Scientist: The target is Baculoviral IAP repeat containing 5b, from Osteoglossocephalai.

Target sequence: MASIEVLTERFSTHEKMYCQDLREQSFADWPFREECNCTPEKMAKAGFVHCPSQNEPDVACCFFCLIELEGWEPDDDPWTEHAKRSPNCGFLSMKKIFNELTVSEFFILEKERLKVFIRKVCHKKMAQLRDDMNHVLEGLKSQLETL

Starting minibinder sequence: NDDDDVSDDELDLVKSLFKGLSKVKQRAVKAAVRIANELIDVDDDDDDDDDKEKKLMKKFDKVLDKVDIEVLKLIALILKNPIIMKKFIKYYLN

Structure prediction before any mutation:
């Protein structure tokens, strides 16, 4: 799961990723190129940006909802996998391509993308606090057992 | 030590943006940060915690839905940095 710093960087850099051509360009090192369903073109069409790490060459992230998917197989359909895993994604609900958006429509989408980011940041903070509290409680239990 | 490395410039920016908002918008920022802080503190060992978390998230979404992008950007700026969030709560929430 991506850290808050990684989420923040992705949110900031993904504003330009409304452009499908830029999303497709991110898949230059994507392992599935021919004789498969999850080609760079189909990945980009489904809203994904390639987000590889040293150990995970097949990580893709949606620029809008920030969902991160990995473990791709050649027969996977990117749109279907995105809709299954993030059914409320505002990108999947878009009825126009980016170049056809009015300024007002664009700001509505950006407001929604920002709300998604805020929710993920809040959820990540909750998970971190729970982990920190568990470590403190285990330490206290050890101290009490030695008395 | 490293948690004191937050730029005074970023905190000053948050204060300036907040003070420049109307009082209605200031109340919305405070409400959002207060609800987010309550969500962070929800105890998940209690059977009622799932309902409490869902209720708080719904309230949070209602606040976020009512505000414009200017206010949302300030809320995001506060919440993404735990040091700024802690100082904002101290300075503006009692």
């Amino acid at each position: 799961m991506a850290s808050i710093e990684v989420l923040t960087e992705r949110f900031s850099t993904h504003e330009k990723m409304y452009c499908q051509d830029l999303r497709e360009q991110s898949f230059a090192d994507w392992p599935f190129r021919e004789e498969c369903n999850c080609t760079p073109e189909k990945m980009a069409k489904a809203g994904f940006v390639h987000c590889p790490s040293q150990n995970e060459p097949d990580v893709a992230c949606c620029f809008f909802c920030l969902i991160e998917l990995e473990g791709w197989e050649p027969d996977d359909d990117p749109w279907t996998e995105h809709a299954k895993r993030s059914p409320n994604c505002g990108f999947l609900s878009m009825k126009k391509i980016f170049n056809e958006l009015t300024v007002s429509e664009f700001f509505i989408l950006e407001k929604e993308r920002l709300k998604v980011f805020i929710r993920k940041v809040c959820h990540k903070k909750m998970a971190q606090l729970r982990d920190d509290m568990n470590h403190v409680l285990e330490g206290l239990k050890s101290q009490l057992e030695t008395l | 030590n490293d948690d004191d490395d937050v730029s005074d410039d970023e905190l000053d920016l948050v204060k300036s943006l907040f003070k420049g908002l109307s009082k209605v918008k200031q109340r919305a920022v405070k409400a959002a940060v207060r609800i987010a802080n309550e969500l962070i503190d929800v105890d998940d060992d209690d059977d009622d915690d799932d309902d409490k978390e869902k209720k708080l998230m719904k309230k949070f979404d209602k606040v976020l839905d009512k505000v414009d992008i200017e206010v949302l950007k300030l809320i995001a700026l506060i919440l993404k940095n735990p040091i700024i969030m802690k100082k904002f709560i101290k300075y503006y929430l009692n």

Colleague: All structures and changes in binding here come from a computational assessment of predicted interfaces, rather than from measurement.

Scientist: What does I40L, in the binder's second helix, do?

Colleague: It is predicted to be neutral, so the starting design stays. Isoleucine lies against the target's K125 and L129, while leucine keeps K125 and trades L129 for M126. The two side chains are the same size and both hydrophobic, so this looks like an even exchange.

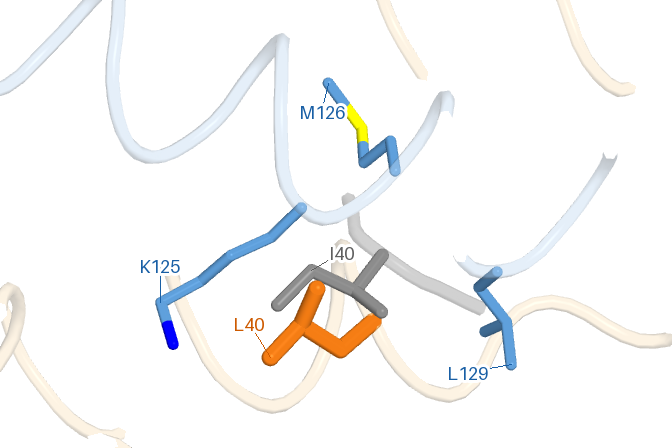
I40L beside target K125, M126 and L129, with the old side chain in gray, the new one in orange and target residues in blue. In every panel, a dashed line is a polar contact in that particular model; the text goes by what most predictions agree on, which may be fewer bonds.

Scientist: How about F60V in the third helix, together with A76W in the fourth?

Colleague: Computed binding goes down, and the pair is dropped. Binder F60 and A76 both rest on target I118, with A76 also touching F117. The candidate has no reliable predicted pose, so its contacts are unknown. Valine may leave a gap, or tryptophan may crowd a space suited to alanine, but the effects can't be separated.

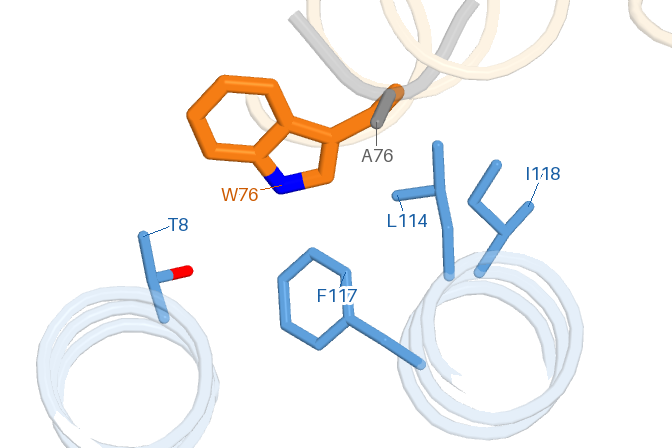
A76W with target T8, L114, F117 and I118.

Scientist: And if I69A is combined with K80L, both in the fourth helix?

Colleague: That candidate scores below the starting design. Binder I69 sits against target E110, while K80 only grazes I4, T8 and V121. Alanine removes hydrophobic surface and leucine removes a charge. With the mutant's placement uncertain, neither can be singled out, and neither is kept.

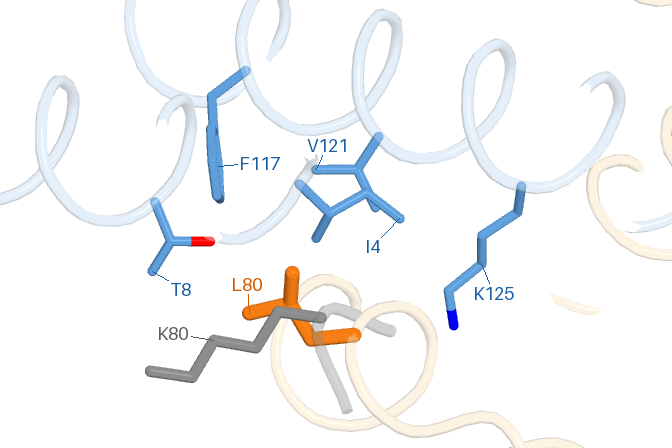
K80L with target I4, T8, F117, V121 and K125.

Scientist: What happens with I40F?

Colleague: Computed binding goes up, making this the best design so far. Phenylalanine holds on to target K125 and L129 and also reaches C122 and M126, while the neighboring binder L39 gains contact with M126. The broad ring seems to cover a largely nonpolar patch that isoleucine and leucine each cover only in part.

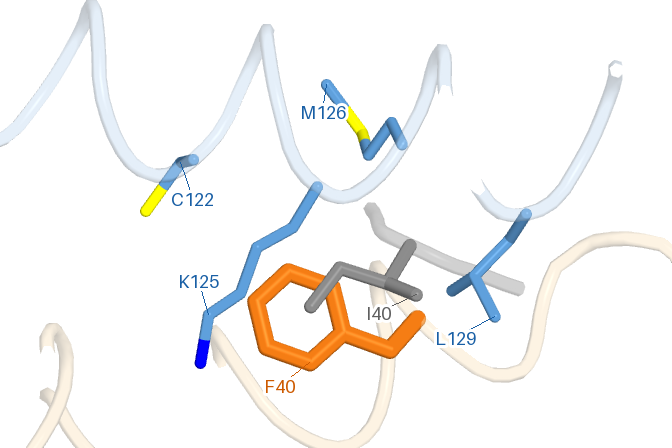
I40F with target C122, K125, M126 and L129.

Scientist: With F40 in place, how does I75L fare in the fourth helix?

Colleague: It scores level with the best design so far and isn't adopted. Either side chain only brushes target I118, which may be why the branching matters little. Binder I69 picks up a contact with target L114, with no evident benefit.

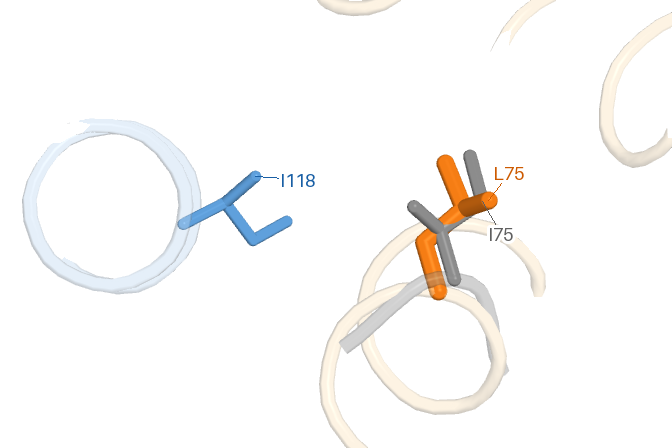
I75L with target I118.

Scientist: What about two tyrosines in the third helix, E53Y and L64Y?

Colleague: They are predicted to be strongly deleterious and are discarded. Binder E53 lies against target M126 and forms a salt bridge with R130, while L64 nestles against K115 and I118. No trustworthy pose emerges for the candidate. Tyrosine can't supply the negative charge at 53 and may be too bulky at either site, though the share of each mutation is unknown.

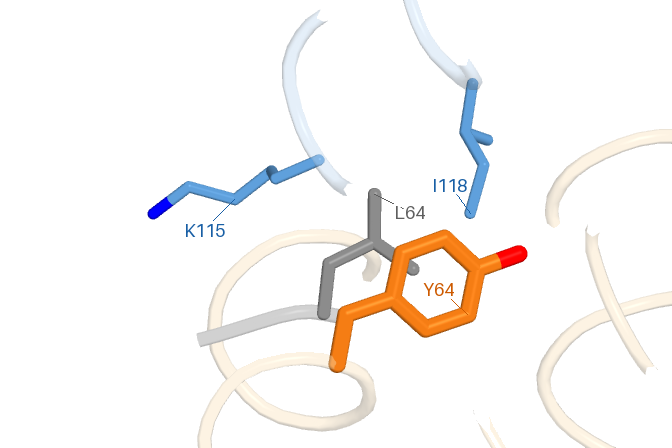
L64Y with target K115 and I118.

Scientist: Suppose E53A is paired with D61E, in the same helix.

Colleague: This one is predicted to bind worse, so the I40F design stands. Alanine loses glutamate's hold on target M126 and R130 and finds no lasting replacement. At binder position 61, glutamate preserves aspartate's salt bridge to target R119. That makes E53A the likelier cause, although the longer side chain at 61 could also carry a cost.

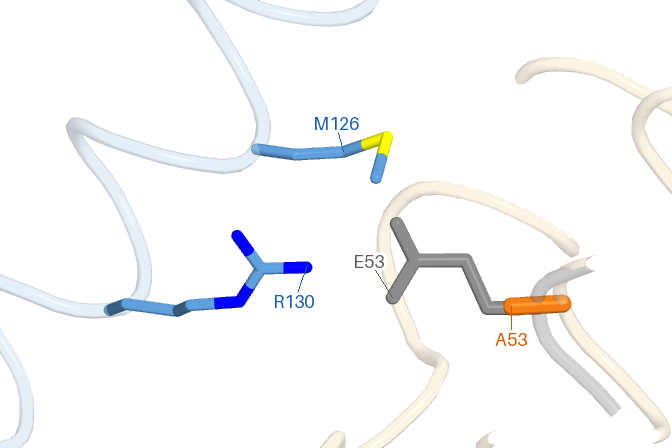
E53A with target M126 and R130.

Scientist: Does D41N, in the second helix, change anything?

Colleague: Computed binding stays about the same, and D41 remains. Neither aspartate nor its uncharged counterpart, asparagine, makes steady contact with the target, so the charge here seems unimportant. Elsewhere, a backbone hydrogen bond between binder D65 and target K111 disappears without apparent harm.

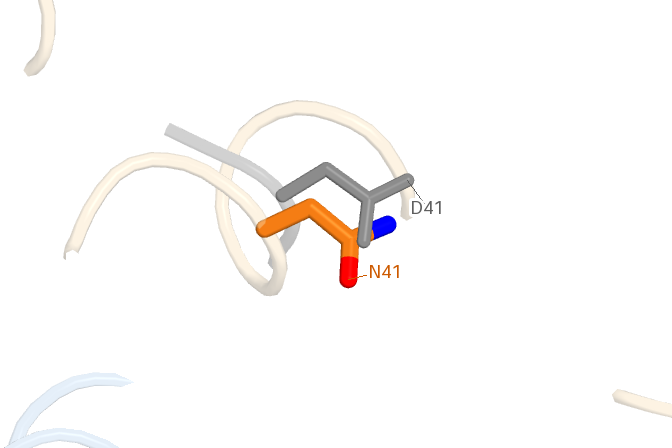
D41N, with no target residue close enough to be drawn.

Scientist: What does E53W do on its own?

Colleague: Computed binding drops sharply, and the mutation is left out. Tryptophan can't reproduce the salt bridge to target R130, and the complex no longer has a dependable pose. Every replacement of E53 removes its charge and comes in a poorer candidate, with the aromatic ones faring worst. I infer that the charge helps and that bulk adds a further penalty.

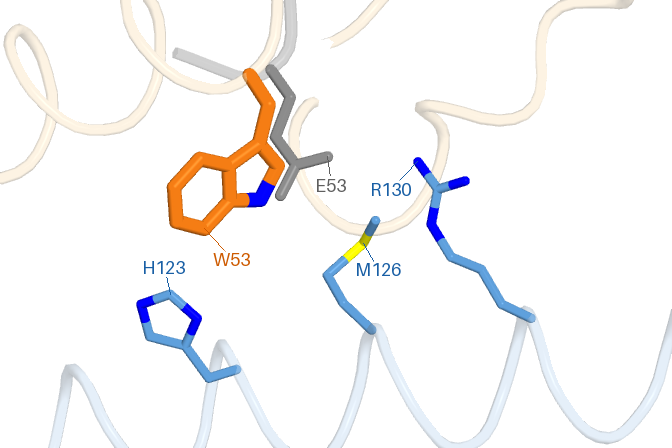
E53W with target H123, M126 and R130.

Scientist: How does D44I, in the second helix, fare together with K80Q?

Colleague: The pair is predicted to be beneficial, and both join I40F in the best design so far. Binder D44 forms a salt bridge with target R130 in the starting design, but has no stable partner once F40 is present. Isoleucine settles against R130 and M133, plausibly using their nonpolar portions.

At binder position 80, lysine's contact with target T8 gives way to glutamine's light touches on I4, T8, F117 and V121. The backbone hydrogen bond between binder D65 and target K111 is lost. The new packing at 44 is an appealing explanation, but removing the lysine's charge could contribute too.

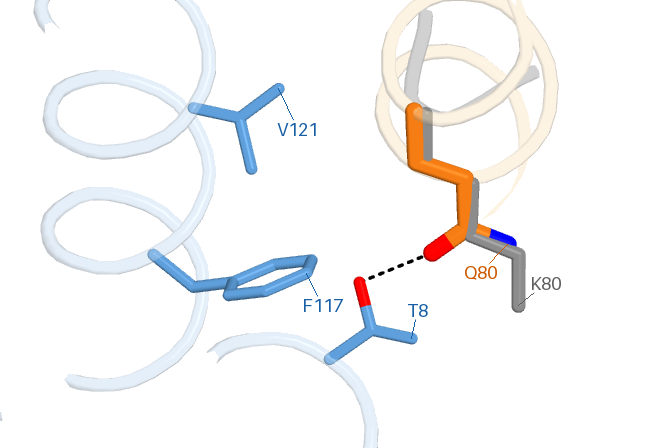
K80Q with target T8, F117 and V121.

Scientist: What is the prediction for M85R, in the fifth helix?

Colleague: It scores far below the best design so far and is rejected. Methionine only skims target K125, whereas arginine brings a positive charge close to that lysine. Repulsion is the likely reason, which suggests that even a position at the rim has to suit the nearby charge.

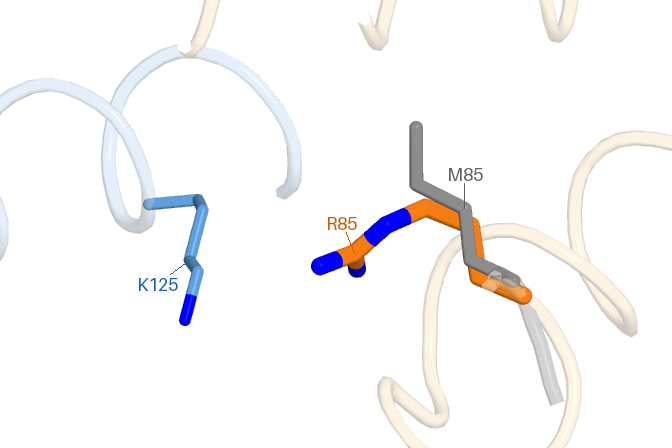
M85R with target K125.

Scientist: And I44K?

Colleague: Computed binding falls, so isoleucine stays. Lysine still lies along target R130 but loses M133, and a salt bridge that has formed between binder D65 and target R119 also goes. Less hydrophobic packing and a positive charge beside an arginine could both account for the decline.

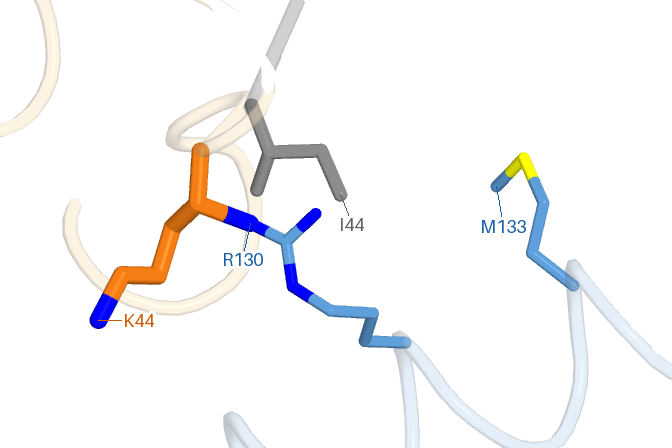
I44K with target R130 and M133.

Scientist: What comes of L39I, in the second helix?

Colleague: It is predicted to bind much worse, and L39 is retained. Both residues touch target M126, and the only listed loss is the salt bridge between binder D65 and target R119. Those contacts don't explain so large a drop. Isoleucine branches closer to the backbone and might fit the helix less well, but that is conjecture.

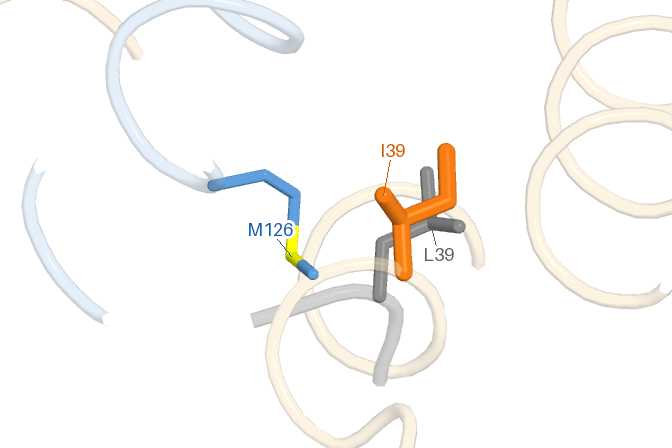
L39I with target M126.

Scientist: How does D43A, in that same helix, turn out?

Colleague: Computed binding rises, and A43 is carried forward into the best design so far. Aspartate has no consistent target contact, while alanine tucks against M126 and R130. Binder I44 also gains contact with target L129. A small, helix-friendly side chain may let the surfaces close together without the cost of partly burying a charge.

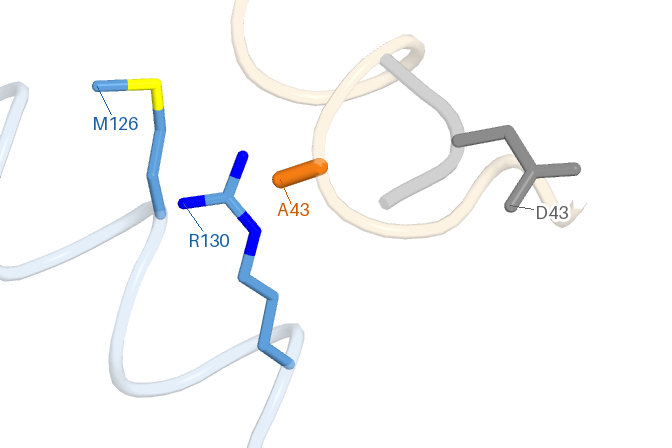
D43A with target M126 and R130, with the old binder laid onto the new pose.

Scientist: What about L77I, in the fourth helix?

Colleague: The predicted effect is neutral, and leucine stays. Neither side chain engages the target in a sustained way. Swapping these similar hydrophobic residues presumably leaves the binding surface much as it is.

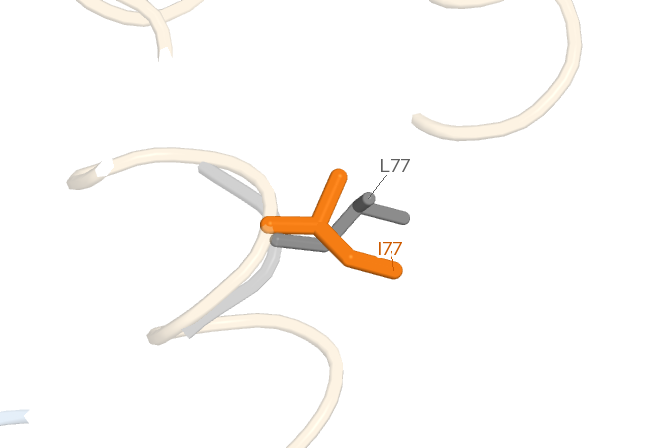
L77I, with no target residue near enough to be drawn.

Scientist: And D61I in the third helix, with L72M in the fourth?

Colleague: Together they are predicted to be deleterious, so neither is taken up. Isoleucine at 61 rests on target K115 and R119 but gives up aspartate's salt bridge to R119. Methionine at 72 keeps leucine's contacts with target K111, L114 and K115 but loses I118. Either loss could matter, and the added packing at 61 doesn't appear to compensate.

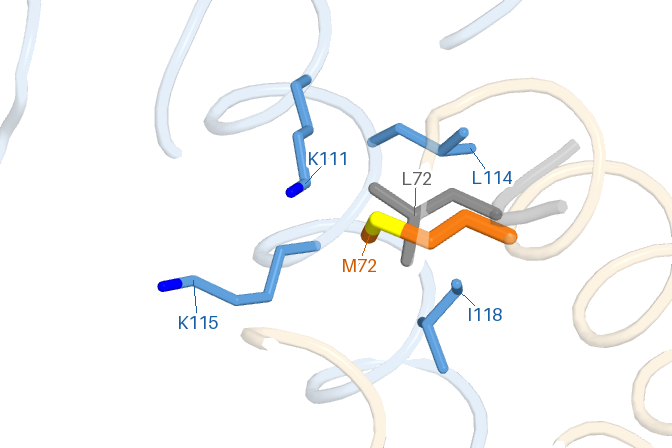
L72M with target K111, L114, K115 and I118.

Scientist: Which design comes out best overall?

Colleague: The one carrying I40F, D43A, D44I and K80Q. It is predicted to bind far better than the starting design, and its interface is modelled with confidence.

Final sequence: NDDDDVSDDELDLVKSLFKGLSKVKQRAVKAAVRIANELFDVAIDDDDDDDKEKKLMKKFDKVLDKVDIEVLKLIALILQNPIIMKKFIKYYLN

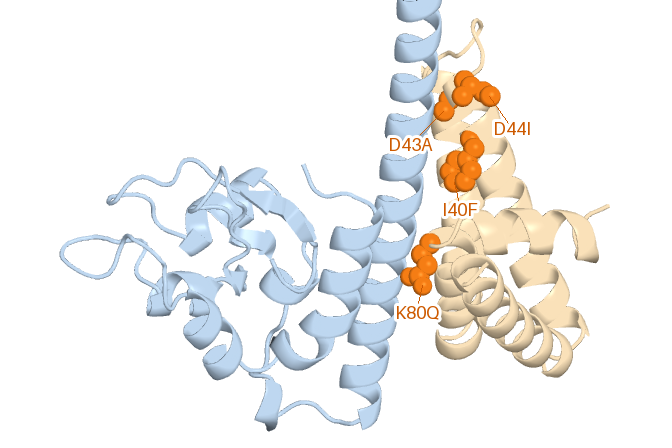
The whole final complex, with the target in pale blue, the binder in pale orange and side chains that differ from the start as orange spheres.

Scientist: So what does this target want from a binder?

Colleague: The predictions favor hydrophobic cover along the target's helical stretch from E110 to M133, with acidic side chains placed to meet its basic ones. Around target C122, M126 and L129, that means leucine at binder position 39, a broad phenylalanine at 40, a small alanine at 43 and a hydrophobic residue such as isoleucine at 44.

Around target L114, F117 and I118, the modelled interface rests on binder F60, L64, L72 and the small A76, with I69 nearby against target E110. Mutations at these positions appear only in pairs, so their individual requirements are less certain. Binder E53, D61 and D65 supply salt bridges to target R130, R119 and K115, respectively, with the clearest support for keeping E53.

The predictions argue against large aromatics at binder position 53, isoleucine at 39, and positive charges at 44 or 85, which sit near target R130 and K125. Conservative swaps at 41, 75 and 77 offer little. Acidic residues seem most useful where they hold a steady salt bridge, and where an unpaired one borders the hydrophobic patch, as at 43, the predictions favor a nonpolar side chain that fits the space.